Supplementary note: substitutions in a 63-residue minibinder against a bacterial DUF4136 domain-containing protein

The most distinctive feature of this site is a loop phenylalanine of the target, onto which several binder side chains pack. The target is a DUF4136 domain-containing protein from Bacteria, and the binder is a small protein of three helices. Every structure and every outcome described here is computed; nothing has been measured.

Target sequence: MHLRLWLAAWVLLAATSCAPPPEPVPYAAGTRPASALGLVRVTWDRGTRPDAFCMPDIGEDIDYHLRLGLKQRGYQVTRVSVPPLDNSFAPDPVAGWSPEQLFHQAPGIDRILRVRVVEYLDASLCDTDRNGGASRSLDITAEAEVFDRYRPEPVWHTRQRCSVLAGSPSETVRLCVTDLTHAIWQRLPRATD
Starting design: SYEEAERKFRRDLRKEIRYAREALKDGDLSDRERRSIEKFLKRYLKFQKMTFDEWLRWRKGLR

The phenylalanine is the target's Phe53. In the starting model the binder's Phe9, Asp12, Leu13, Glu16, Tyr44, Phe47 and Trp55 all pack on it. A second target aromatic, Phe89, meets the binder's Ala20, Ile37, Phe40 and Tyr44. Around these lie target loops with charged and polar groups (Arg46, Asp51, Asn87, Ser88) and a further patch formed by the target's Cys54, Cys126, Thr128 and Pro169. Each mutant below is built on the current lead, which at first is the starting design.

1. Mutant 1 combines three substitutions: glutamate 16 to phenylalanine, tyrosine 44 to asparagine and leucine 62 to isoleucine. By the model it is far less likely to bind, and the current lead stays. In the lead, Glu16 hydrogen-bonds to the target's Ser88, Tyr44 packs on target Asp51, Phe53 and Phe89, and Leu62 packs on target Cys54 and Pro169. The mutant's placement is too uncertain for its new contacts to be read. A likely factor is that phenylalanine 16 cannot form the side-chain hydrogen bond, but the three changes are not separated.

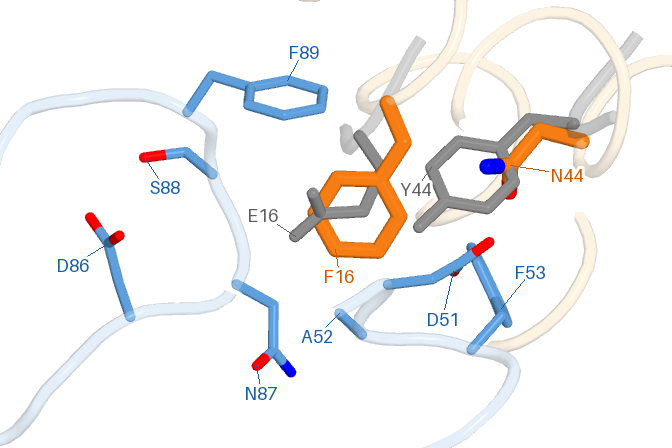
Glutamate 16 to phenylalanine and tyrosine 44 to asparagine (old side chains gray, new ones orange), near the target's Ala52, Phe53, Ser88 and Phe89 (blue). Throughout, dashed lines are the polar contacts of just the one model drawn; the text counts only contacts that most of the models share.

2. Mutant 2 carries phenylalanine 40 to methionine, tyrosine 44 to phenylalanine and arginine 59 to methionine. The score puts it far below the current lead, which is retained. Phenylalanine 44 still packs on target Asp51, Phe53 and Phe89 but loses the hydrogen bond from the Tyr44 side chain to the backbone of target Ala52, as expected without a hydroxyl. Methionine 40 keeps target Phe89 and gives up Arg49, Pro50 and Asp51. Residue 59 only grazes target Phe53 in either form. Which loss matters most cannot be told.

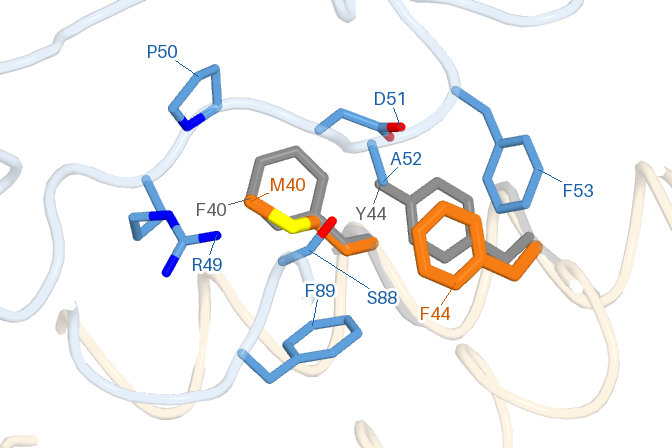
Tyrosine 44 to phenylalanine and phenylalanine 40 to methionine, near the target's Arg49, Asp51, Ala52, Phe53 and Phe89.

3. Mutant 3 brings together alanine 20 to phenylalanine, phenylalanine 40 to methionine and leucine 62 to arginine. It is far inferior by the score, so the lead does not change. Before the change, Ala20 packs on target Phe89, and Leu62 rests on target Cys54 and Pro169 while its backbone pairs with that of target Ser170. The model gives no reliable placement afterwards. Putting a long, charged arginine where a greasy leucine sat is a plausible contributor, though the bulky phenylalanine 20 may be another.

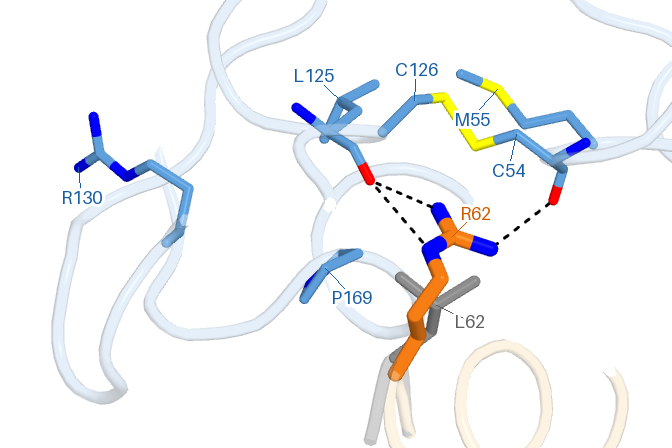
Leucine 62 to arginine, near the target's Cys54, Met55, Cys126 and Pro169.

4. Mutant 4 has a single substitution, alanine 20 to leucine. Less likely to bind, by the model, it leaves the current lead in place. Leucine 20 still packs on target Phe89, so the direct contact survives. Its neighbours shift instead: Tyr19 leaves target Asn87 for Ala90, Ile37 loses target Phe89, and Glu33 no longer packs on target Arg46. The extra bulk probably disturbs the fit around this position.

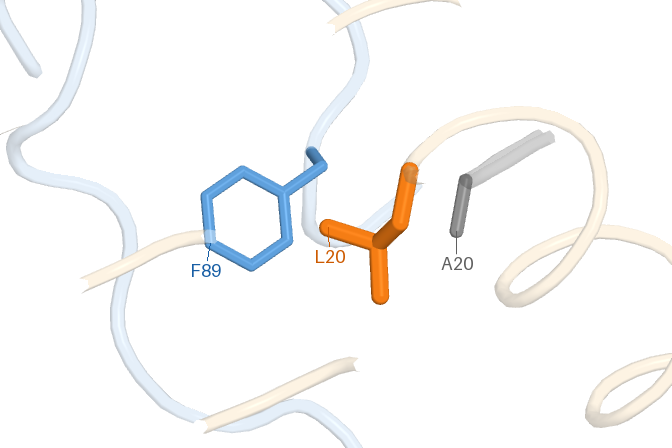
Alanine 20 to leucine, near the target's Phe89.

5. In mutant 5 the substitutions are glutamate 16 to lysine, phenylalanine 40 to leucine and methionine 50 to leucine. The current lead stands, because this mutant is far less likely to bind, by the model. In the lead, Glu16 packs on target Ala52 and Phe53 and bonds to Ser88, Phe40 covers target Arg49, Pro50, Asp51 and Phe89, and Met50 packs on target Thr128. No trustworthy pose replaces these contacts. Reversing the charge at position 16 is one possible cause; the loss of the aromatic ring at position 40 is another.

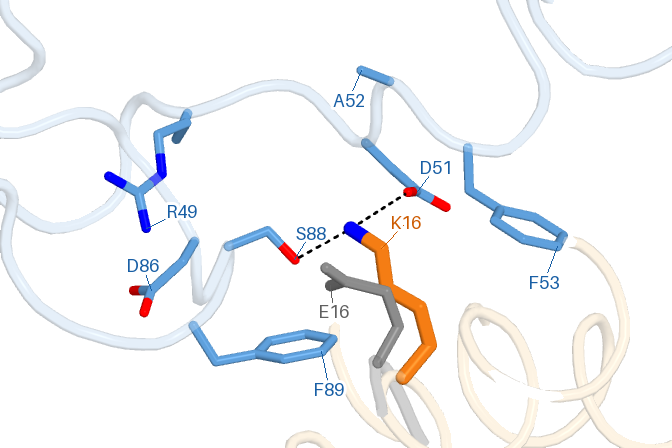
Glutamate 16 to lysine, near the target's Ala52, Phe53, Asp86 and Ser88.

6. Mutant 6 joins arginine 32 to lysine, glutamate 33 to lysine and arginine 43 to asparagine. Its score is far inferior, and the lead is kept. Arg32 has no steady contact with the target to lose. Glu33, however, forms a salt bridge with target Arg46, and Arg43 forms one with target Asp51 as well as a side-chain hydrogen bond to the backbone of Cys126. The new pose is not dependable, but lysine 33 would set like charges against each other and asparagine 43 has no charge to offer Asp51. Either change, or both, could account for the drop.

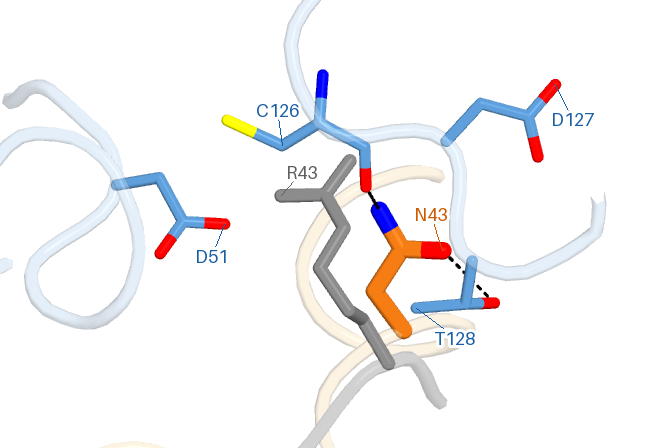
Arginine 43 to asparagine, near the target's Asp51, Cys126, Asp127 and Thr128.

7. Mutant 7 changes one residue, tyrosine 44 to histidine. By the model it is far less likely to bind than the current lead, which remains. Since nothing else differs, the loss belongs to this position. Tyr44 packs on target Asp51, Phe53 and Phe89 and hydrogen-bonds to the backbone of Ala52; with histidine the model finds no pose it trusts. Histidine's smaller, more polar ring is probably a poorer partner for the two phenylalanines.

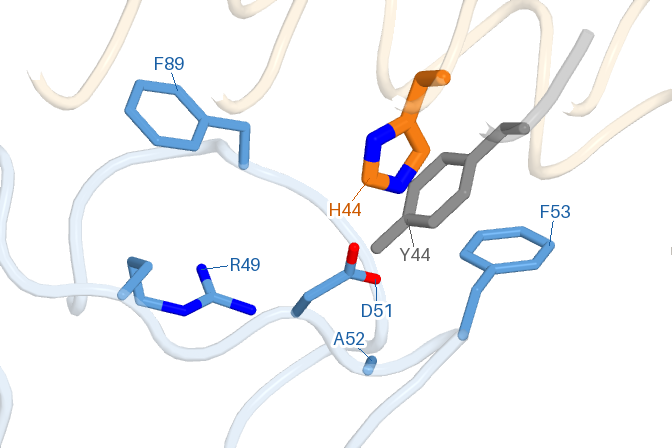
Tyrosine 44 to histidine, near the target's Asp51, Ala52, Phe53 and Phe89.

8. Mutant 8 also has one substitution, tyrosine 19 to glutamine. It is superior by the score and becomes the current lead. Tyr19 packs only on target Asn87. Glutamine 19 keeps that contact, adds packing on target Phe89, and places a side-chain hydrogen bond on the backbone of Asp86, where Lys15 now bonds too. Phe40 loses its contact with target Arg49. A polar, flexible side chain seems to suit this polar stretch of the target better than a large ring.

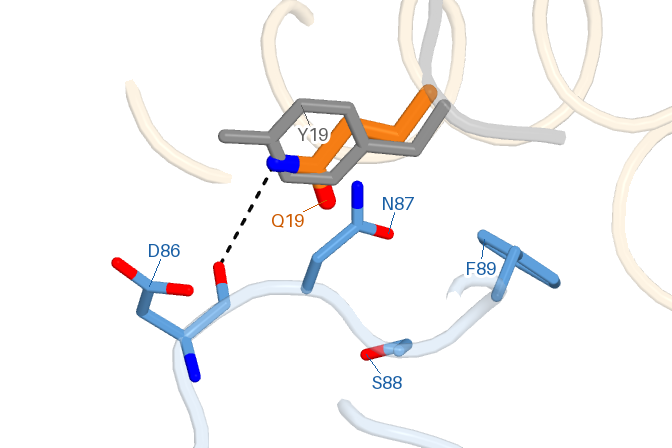
Tyrosine 19 to glutamine, near the target's Asp86, Asn87, Ser88 and Phe89.

9. Mutant 9 adds aspartate 12 to alanine, phenylalanine 40 to arginine and lysine 60 to asparagine. More likely to bind, by the model, it takes over as the current lead. Alanine 12 still packs on target Phe53, now without a charge beside the ring. Arginine 40 gives up packing on target Pro50 and Asp51, keeps Phe89, and gains a side-chain hydrogen bond to the backbone of Arg49. Tyr44 also gains a bond to target Asp51. Residue 60 has no steady contact before or after. Arginine's ability to hydrogen-bond may help, but the credit cannot be divided.

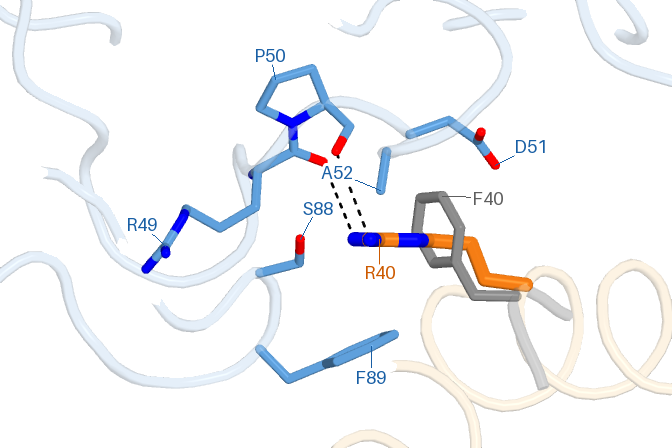
Phenylalanine 40 to arginine, near the target's Arg49, Pro50, Asp51 and Phe89.

10. Mutant 10 makes the single change alanine 20 to glycine. The score rates it superior, so it is the new current lead. Glycine 20 has almost no contact with target Phe89, and Gln19 and Ala23 lose their packing there. In exchange, Glu16 packs on target Asn87 and Ser88 and hydrogen-bonds to the backbone of Ser88. Removing the side chain probably leaves room for this closer approach.

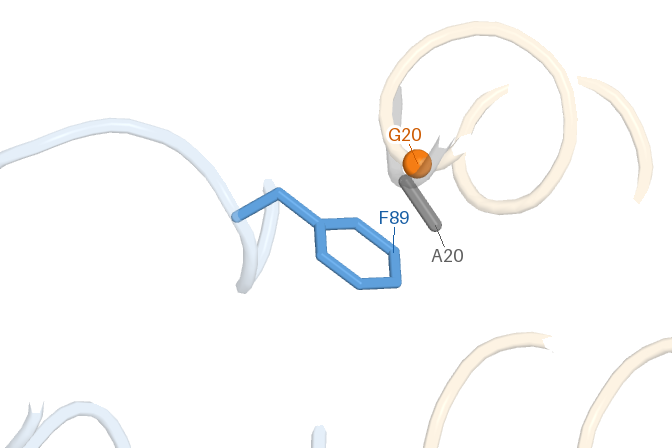
Alanine 20 to glycine, near the target's Phe89.

11. Mutant 11 groups arginine 40 to lysine, phenylalanine 47 to methionine and tryptophan 58 to leucine. It is far less likely to bind, by the model; the current lead holds. Lysine 40 still reaches the backbone of target Arg49 and Ser88 but loses the bonds to the Pro50 backbone and the Ser88 side chain. Methionine 47 drops target Thr128, and leucine 58 drops target Cys54. New polar contacts, including an Arg43 salt bridge with target Asp122, do not make up for this. Smaller or non-aromatic side chains probably cover the surface less well, though no one change can be blamed.

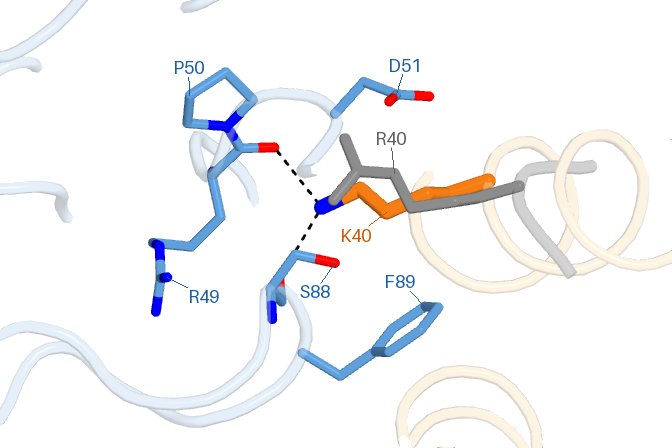
Arginine 40 to lysine, near the target's Arg49, Pro50, Ser88 and Phe89.

12. Mutant 12 tests tryptophan 58 to valine alone. Its score is inferior, and the lead is unchanged. Trp58 packs on target Cys54 and Thr128, whereas valine 58 just grazes Thr128. Arg43 also loses its packing on target Cys126 and its bond to that residue's backbone. Valine is probably too small to fill the space.

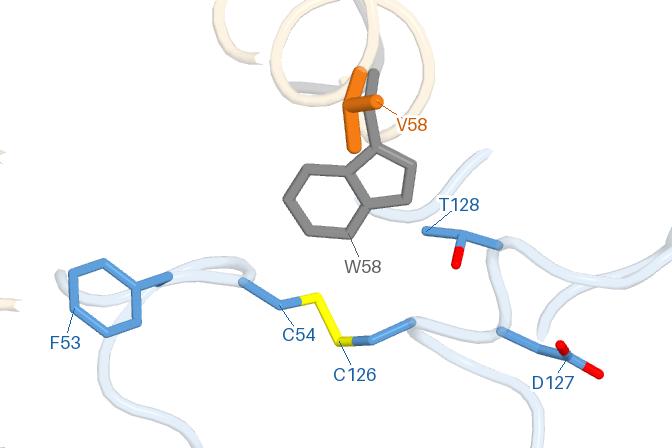
Tryptophan 58 to valine, near the target's Cys54, Cys126, Asp127 and Thr128.

13. Mutant 13 unites glutamate 16 to histidine, glycine 20 to alanine and glutamate 22 to aspartate. The current lead survives, as the mutant is far inferior by the score. Histidine 16 still packs on target Ala52 and Phe53 but loses Asn87 and every contact with Ser88. Alanine 20 packs on target Phe89 again, and residue 22 has no steady contact in either form. Loss of the glutamate's hydrogen bonds is a reasonable suspect, with the return of bulk at position 20 possibly adding to it.

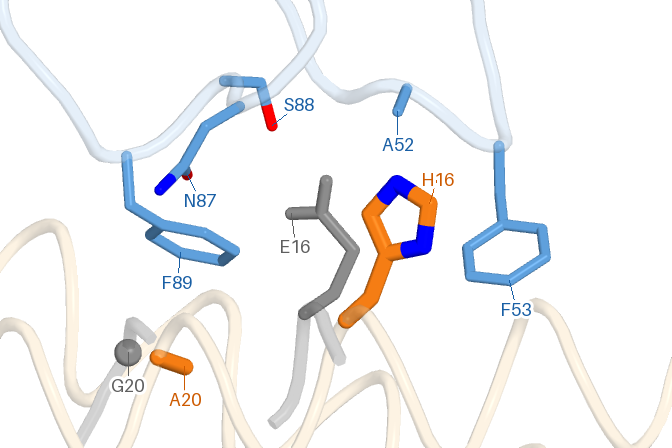
Glutamate 16 to histidine and glycine 20 to alanine, near the target's Phe53, Asn87, Ser88 and Phe89.

14. Mutant 14 contains arginine 40 to leucine, arginine 43 to isoleucine and leucine 62 to methionine. By the model it is far less likely to bind, and the lead is not replaced. Methionine 62 preserves the packing on target Cys54, Met55 and Pro169 and a backbone bond to Ser170. Leucine 40 loses all of Arg40's hydrogen bonds, and isoleucine 43 loses the salt bridge with target Asp51. The contacts therefore point towards the two missing positive charges, without proving it.

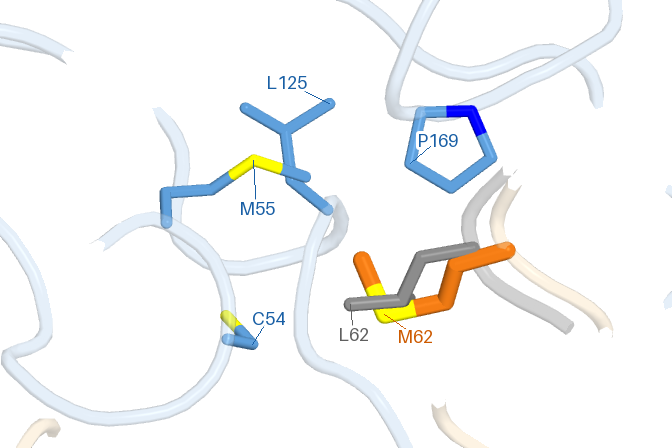
Leucine 62 to methionine, near the target's Cys54, Met55, Leu125 and Pro169.

15. Mutant 15 introduces lysine 15 to tyrosine, lysine 46 to threonine and arginine 59 to tyrosine. Superior by the score, it becomes the current lead. Tyrosine 15 exchanges a salt bridge with target Asp86 for a hydrogen bond to it, plus packing on Asp86 and Asn87. Threonine 46 loses a salt bridge with target Asp129, and tyrosine 59 only skims target Phe53 and Pro56. The broader contact of tyrosine 15 may explain the gain, but the three changes come together.

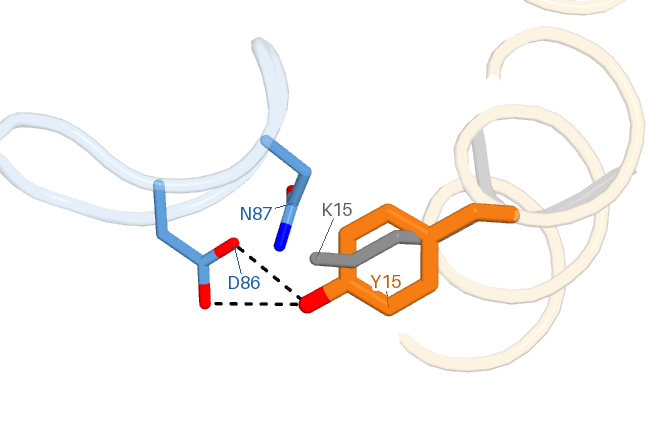
Lysine 15 to tyrosine, near the target's Asp86 and Asn87.

Mutant 15 is the best design overall, predicted to be far more likely to bind than the starting design.

Final design: SYEEAERKFRRALRYEIRQGREALKDGDLSDRERRSIEKRLKRYLTFQKMTFDEWLRWYNGLR

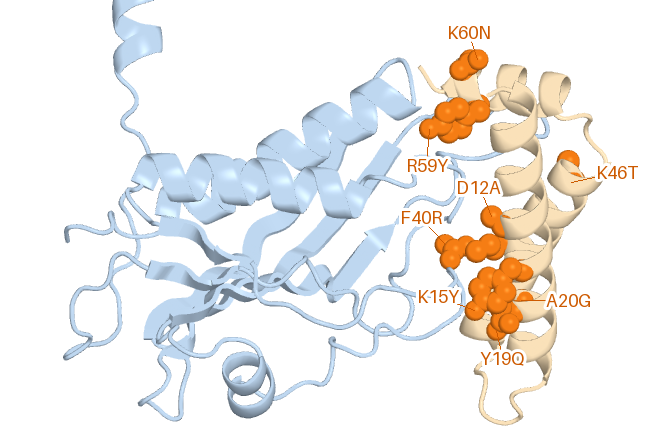
The whole final complex, with the target pale blue, the binder pale orange, and the side chains that differ from the start shown as orange spheres.

What the predictions favor is a binder that covers the target's Phe53 and Phe89 and also satisfies the polar groups around them. Position 44 wants tyrosine, which offers both a ring and a hydroxyl: histidine alone is far worse, and phenylalanine and asparagine fail in combinations. Position 58 wants the breadth of tryptophan, since valine alone is worse. Position 20 wants almost no side chain; glycine alone improves on alanine, and leucine alone does harm. Position 19 favors glutamine over tyrosine.

Other lessons are less certain because the edits came in groups. Glutamate looks best at position 16, beside target Ser88, as phenylalanine, lysine and histidine all appear in far weaker mutants. Arginine seems to suit position 40, and arginine 43 probably matters for target Asp51. Glutamate 33 is a sensible match for target Arg46. Leucine at position 62 is worth keeping near target Cys54 and Pro169, and tyrosine at position 15 looks promising beside target Asp86.

The things to avoid are bulk at position 20, a smaller side chain at position 58, and the loss of tyrosine at position 44. With less certainty, the same caution applies to removing the charged partners of target Arg46 and Asp51.